Fitting a minibinder to a PC4/YdbC family protein

The site posed a mixed chemical problem: aromatic and methionine side chains that suit nonpolar partners lay among charged groups and backbone that need polar ones, spread over strands and loops. The target was a bacterial single-stranded DNA-binding protein of the PC4/YdbC family, and the binder was a helical chain of 87 residues. All structures and outcomes here were computed, and none was tested by experiment.

Target sequence: MAKDFEYEILEQLGEFSNNGRGMVKEVNVISWNGADGKVDIRNWKEDHSRMGKGISLTHAEARKLRDLLNDIDLGSDDESSEDEEI

Starting binder: SDKEKIRILLEKAAELAEKIANDDESENLFDDMNTVMSYIKQAKELDPGSKKISSYLEQIKKLGLAYIQNGNDEDIKEIIKLIKGLL

A model of the two together, with the target as the first chain:
Amino acid sequence: MAKDFEYEILEQLGEFSNNGRGMVKEVNVISWNGADGKVDIRNWKEDHSRMGKGISLTHAEARKLRDLLNDIDLGSDDESSEDEEI
Amino acid sequence: SDKEKIRILLEKAAELAEKIANDDESENLFDDMNTVMSYIKQAKELDPGSKKISSYLEQIKKLGLAYIQNGNDEDIKEIIKLIKGLL
Repeated sequence: MAKDFEYEILEQLGEFSNNGRGMVKEVNVISWNGADGKVDIRNWKEDHSRMGKGISLTHAEARKLRDLLNDIDLGSDDESSEDEEI
Repeated sequence: SDKEKIRILLEKAAELAEKIANDDESENLFDDMNTVMSYIKQAKELDPGSKKISSYLEQIKKLGLAYIQNGNDEDIKEIIKLIKGLL
């Protein structure tokens, strides 16, 4: 009865990729074993029945990641749609 | 014998942990890691006085949670090493 690992999805923020095999990349807020929620980026089955690999971030780490990503030239769909889209 | 049963359980734990480590697209990471823990806990129940199994189980639990969260290869490698150290 006692699983050593439990989680609770506190907030679903959205999906941003689908691998075509029923797995999606999502951003959520997850509590691991009852701890305070962390921002979590990982693969999931669409119905959340199965958890894939990912990364869990404190709020400070998530803010730093946001700032770092804003500094990268990722282009936009308007700018980069004809270059390397896969 | 209990000793043989313990060995089989720990071998199953190590084999599953190796599978986890080598499967970048695992769809069952969370459940598989809990199964690894279950094998080791069953081994502990067959040798409840073993301080080595109890101590390693505690370490493996911490590493397992960390690996589930962040997928760092060092954590799963250490889990495998600890399990094999019980054999």

Each mutant was made from the best design so far, called the working design, and compared with it. All mutations were in the binder.

The first mutant combined E15D in helix 1 with L29I in helix 2. E15 had no steady contact, and L29 only grazed target M51 and K53. Computed binding went up, and both mutations were kept. D15 stayed clear of the target, while I29 packed against target M51 and G52 and made a backbone-to-backbone hydrogen bond with M51. Binder D23 also gained a backbone hydrogen bond to target K53. I29 seemed the likelier cause, but neither mutation was tested alone.

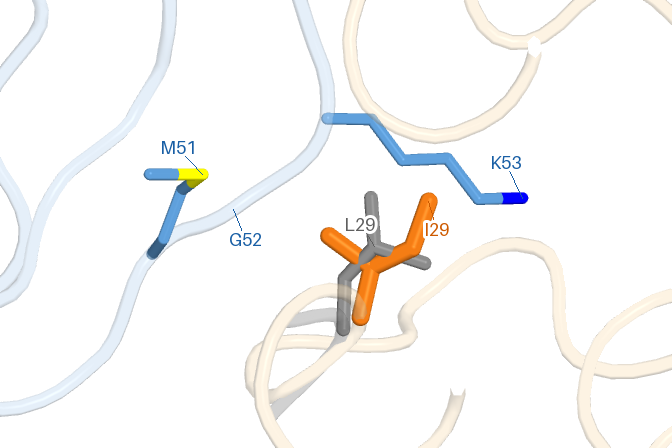
L29I beside target M51, G52 and K53, with the old side chain gray, the new one orange and target residues blue. In every panel, a dashed line is a polar contact in that particular model; the text counts only contacts that most of the models share.

E27R and L65V came next. Loop residue E27 had rested on target M23, and L65 in helix 3 on target F5 and N33. This was a far poorer predicted binder. R27 only brushed target R50, V65 kept F5 alone, and the newly gained backbone bonds disappeared. Charge repulsion or valine's shorter reach could have been responsible.

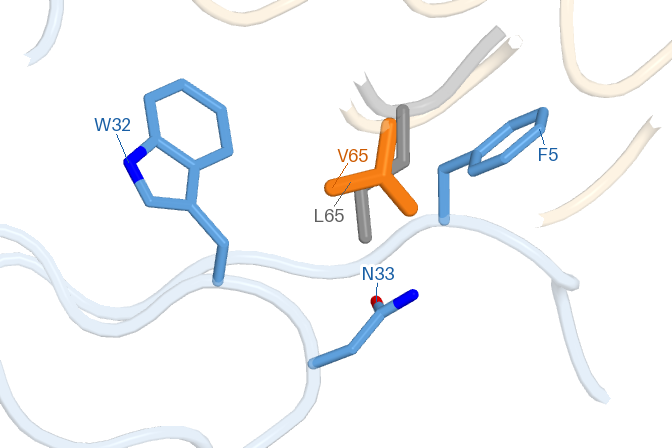
L65V with target F5, W32 and N33.

G71P replaced a loop glycine that had hardly reached target G54. The mutant scored above the working design and replaced it. P71 packed against target K53, and binder I20 and N28 gained backbone hydrogen bonds to target K53 and M51, respectively. Proline probably stiffened the loop while adding a small nonpolar surface.

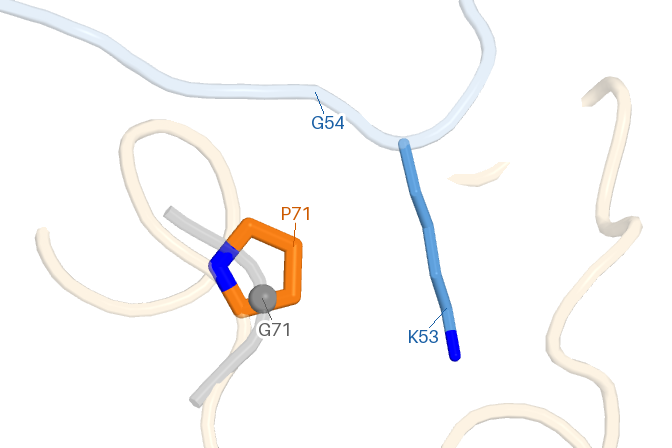
G71P near target K53 and G54.

M37L changed a helix 2 residue lying against target D4 and F5. Computed binding went down. L37 touched the same pair, although binder K61 lost its contact with target F5. A flexible, unbranched methionine may have fitted this spot better than leucine.

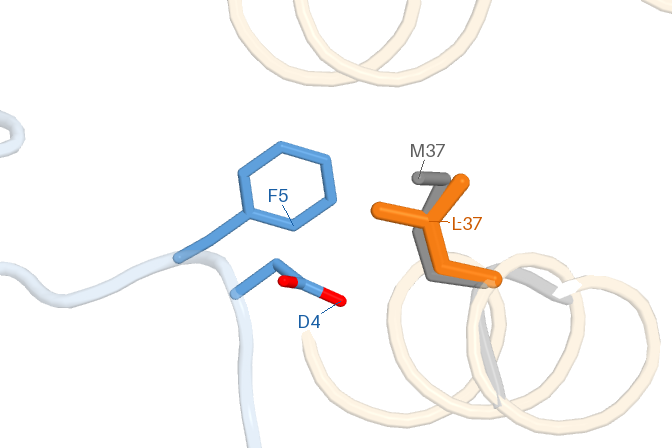
M37L against target D4 and F5.

S26Y put a large ring in a loop where serine had skimmed target G52 and K53. The result was a better predicted binder, and it became the working design. Y26 made only glancing contact with target M51, G52 and K53, so the contacts did not explain the gain.

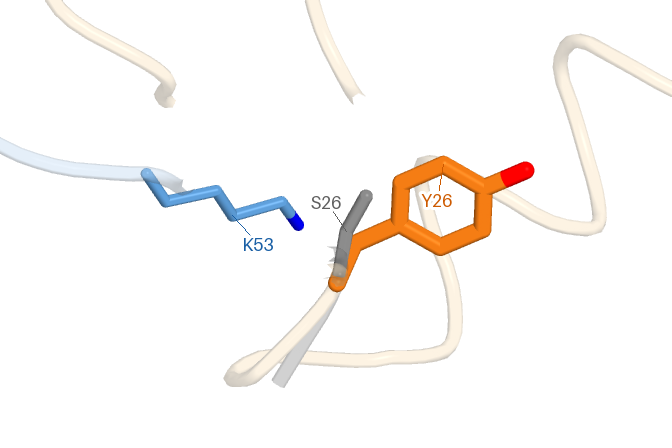
S26Y beside target K53.

Y26V then exchanged that lightly touching ring for a small branched side chain. By the model, this mutant was much less likely to bind, even though V26 packed against target K53. Since serine and tyrosine had both served in earlier working designs, valine's branching next to the backbone may have disturbed the loop.

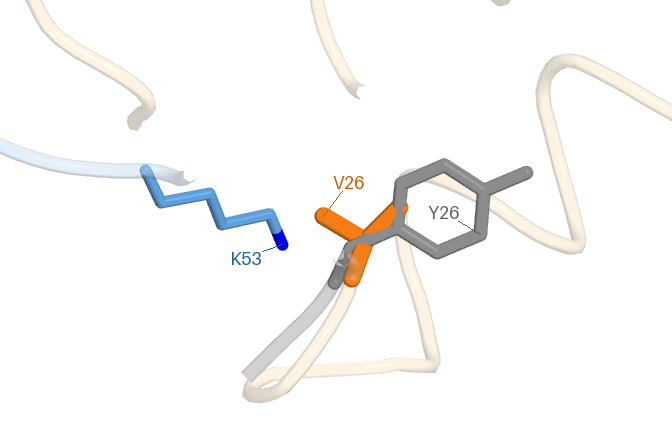
Y26V beside target K53.

F30D placed an acid in helix 2, where phenylalanine had lain against target F5, E6, Y7 and M51. It scored below the working design. D30 retained only M51. The loss probably came from stripping a nonpolar cover off the target's aromatic rings and bringing a negative charge near its E6.

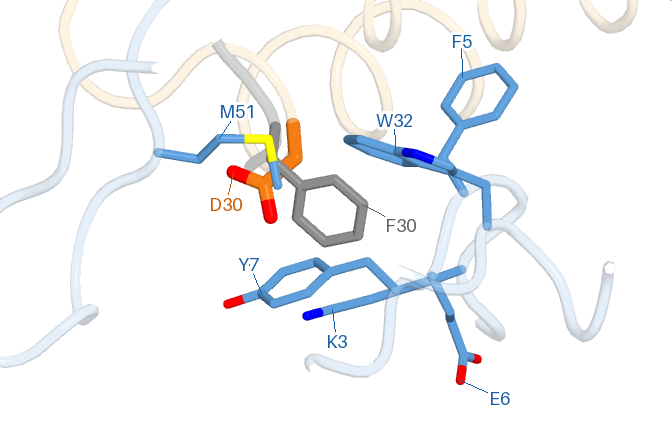
F30D among target K3, F5, E6, Y7, W32 and M51.

F30M was paired with Q69Y in helix 3. Besides F30's contacts, this put in play those of Q69, which packed on target W32 and S56, hydrogen-bonded to target K38, and made backbone bonds to target R42 and S56. Computed binding fell sharply. M30 still reached target F5, Y7 and M51 and added W32, while Y69 kept everything except the K38 bond. Losing that bond or the ring at position 30 may have mattered, but the two could not be separated.

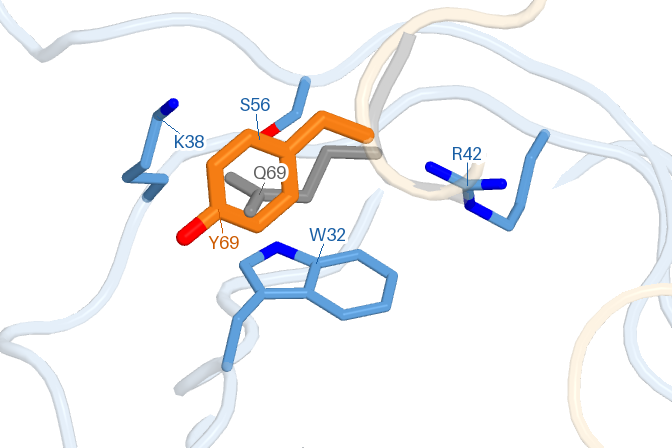
Q69Y with target W32, K38, R42 and S56.

D23F altered a loop residue whose only contact was its backbone hydrogen bond to target K53. The mutant was a poorer predicted binder. F23 kept the bond and added nothing, leaving the drop unexplained by contacts. Aspartate may have suited an exposed loop better than a hydrophobic ring.

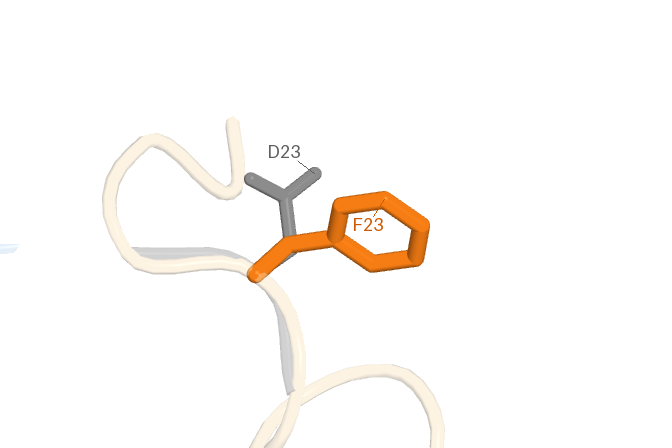
D23F, with no target residue close enough to be drawn.

I29M lengthened the side chain that by now packed along target M51, G52 and K53. Computed binding was essentially unchanged, and I29 stayed. M29 kept the backbone bond to target M51 but packed only on G52 and K53, and binder N28 lost its own bond to M51. The position appeared to allow some variety in nonpolar shape.

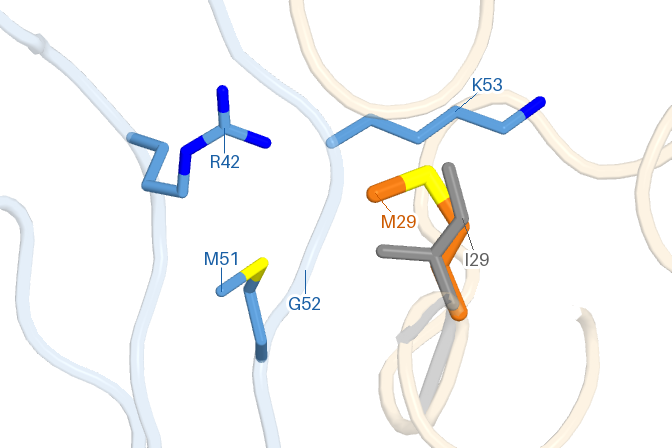
I29M near target R42, M51, G52 and K53.

Y67I removed a helix 3 tyrosine that had hydrogen-bonded to target K53. This mutant scored far below the working design. I67 made no steady contact, and binder I20 and D23 lost their backbone bonds to K53, although binder D24 gained one. Tyrosine had probably helped hold the target's lysine among these partners, and isoleucine was too short to do so.

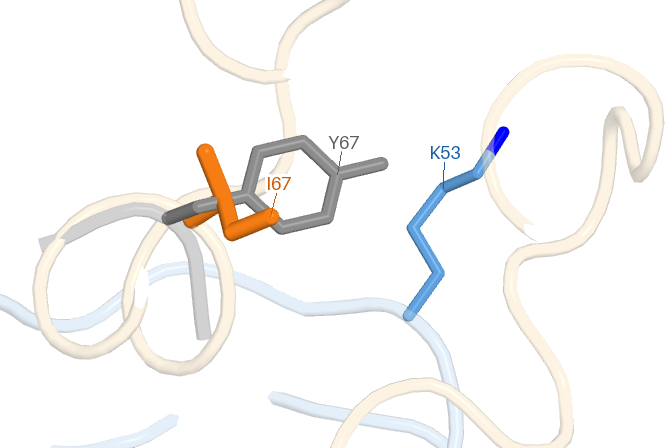
Y67I with target K53.

I20V in helix 1 came with K41N in helix 2. I20 had its backbone bond to target K53, while K41 touched target M1, bonded to the backbone of A2 and formed a salt bridge with D4. The mutant scored about level and was not adopted. V20 kept the backbone bond, and N41 made only a hydrogen bond to target D4, suggesting that the salt bridge was dispensable.

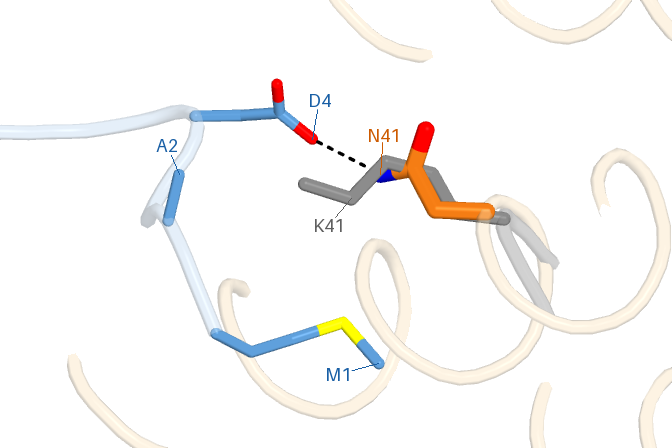
K41N near target M1, A2 and D4.

K41Q changed that lysine alone, with its links to target M1, A2 and D4. By the model, the mutant was about as likely to bind, and K41 remained. Q41 had no steady contact at all. Pairing with the target's presumably mobile, water-exposed N-terminus seemed to contribute little at this position.

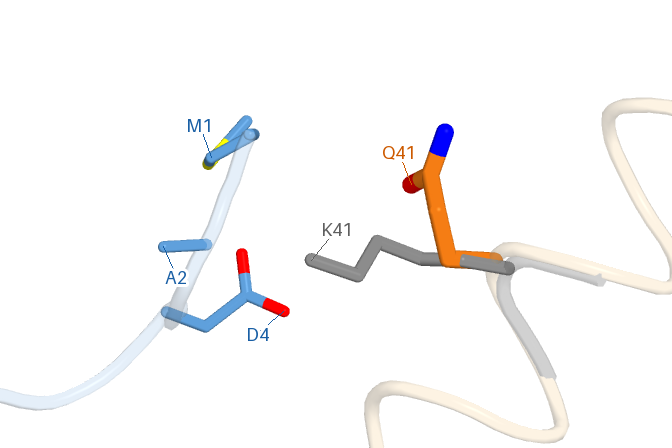
K41Q near target M1, A2 and D4.

I68R and P71I were introduced together. I68 in helix 3 had packed on target F5 and W32 and made a backbone bond to target R42, and P71 had leaned on target K53. Computed binding dropped steeply. The binder could no longer be placed with confidence, so no new contacts could be read. A charge in the aromatic patch or a loosened loop were both plausible causes.

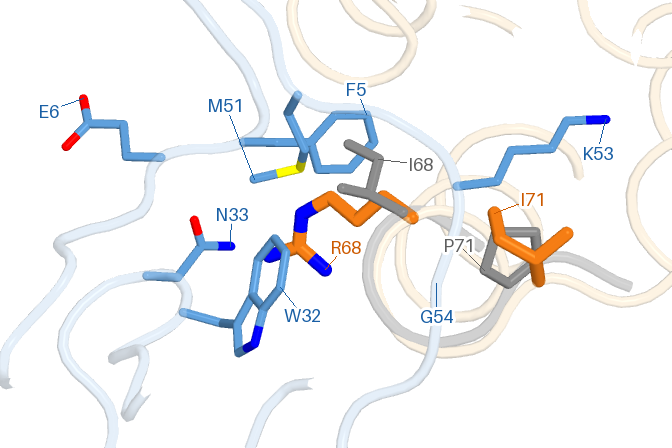
I68R and P71I with target F5, W32, N33, K53 and G54.

Y67W put a larger ring in place of the tyrosine bonded to target K53. It was neither a better nor a poorer predicted binder, and Y67 was retained. W67 packed against the lysine instead of hydrogen-bonding to it. Taken with Y67I, this suggested that an aromatic side chain able to reach K53 mattered more than the hydroxyl.

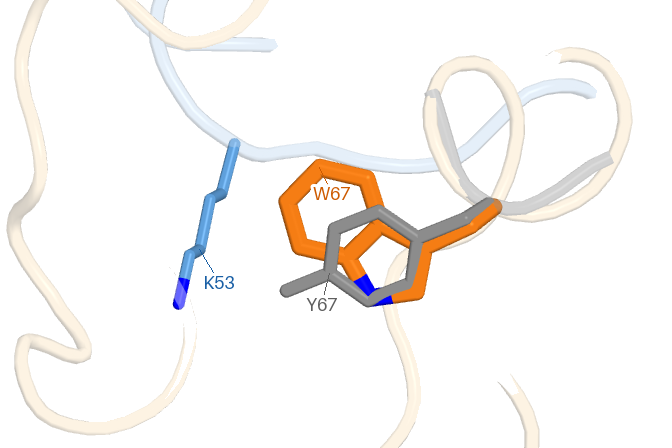
Y67W with target K53.

N34Y replaced a helix 2 asparagine that touched target K3 and F5 and hydrogen-bonded to the backbone of D4 and F5. The model made this mutant less likely to bind. Y34 kept only the packing on F5, and binder M37 lost contact with target D4. The compact amide had probably satisfied the target's backbone in a way the bulky ring could not.

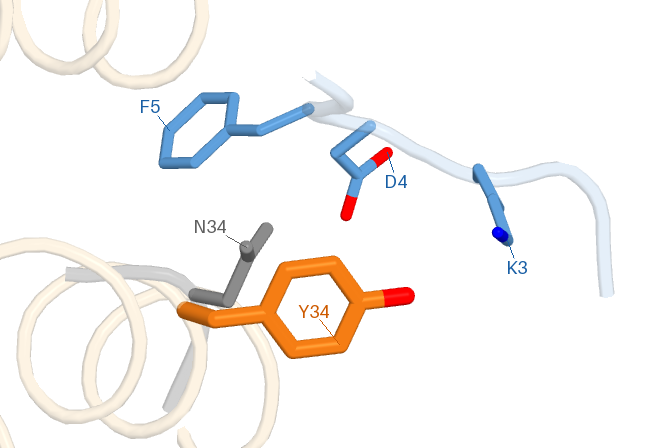
N34Y with target K3, D4 and F5.

K61F swapped out a helix 3 lysine that formed a salt bridge with target D4. Computed binding held roughly steady, and the mutation was not kept. F61 packed on target K3, D4 and F5, while binder N34 lost its bond to the D4 backbone. The new packing may have offset the lost polar contacts.

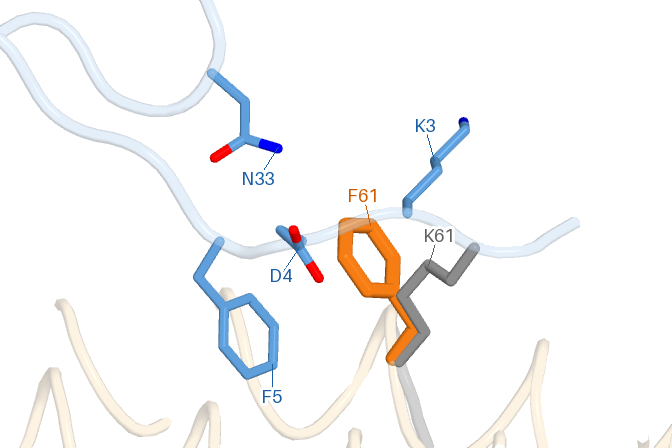
K61F near target K3, D4, F5 and N33.

The best design overall was the one reached with S26Y, carrying E15D, L29I, S26Y and G71P. It was a far better predicted binder than the start, and its interface was modelled with confidence.

Final binder: SDKEKIRILLEKAADLAEKIANDDEYENIFDDMNTVMSYIKQAKELDPGSKKISSYLEQIKKLGLAYIQNPNDEDIKEIIKLIKGLL

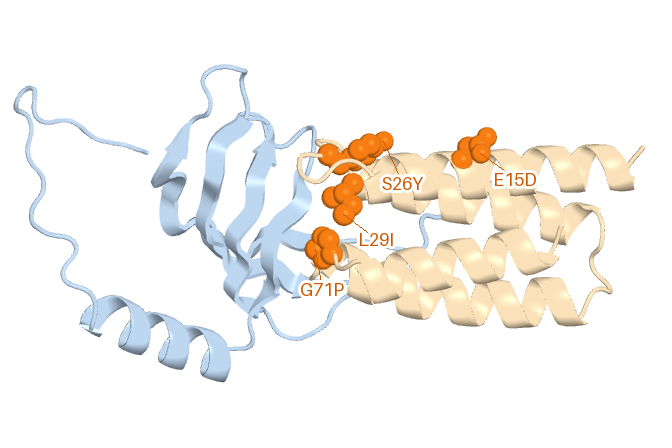
The final complex, with the target pale blue, the binder pale orange and side chains that differ from the start as orange spheres.

The predictions favored nonpolar cover over the target's F5, Y7 and W32, supplied by binder F30, M37, L65 and I68, with the evidence clearest for phenylalanine at 30 and methionine at 37. Beside that patch they favored a small amide at binder position 34, bonded to the target's backbone. Binder Q69 linked target K38, R42 and S56, though its contribution was never isolated.

Along target M51 to K53, the predictions favored backbone hydrogen bonds from the binder, with isoleucine or methionine at 29, tyrosine or tryptophan at 67, proline at 71, tyrosine at 26 and aspartate at 23. Either salt bridge to target D4, from binder K41 or K61, could be given up with little predicted change. The choices to avoid were an acid at 30, aromatic rings at 23 or 34, leucine at 37, valine at 26 and isoleucine at 67, and, less certainly, arginine at 68.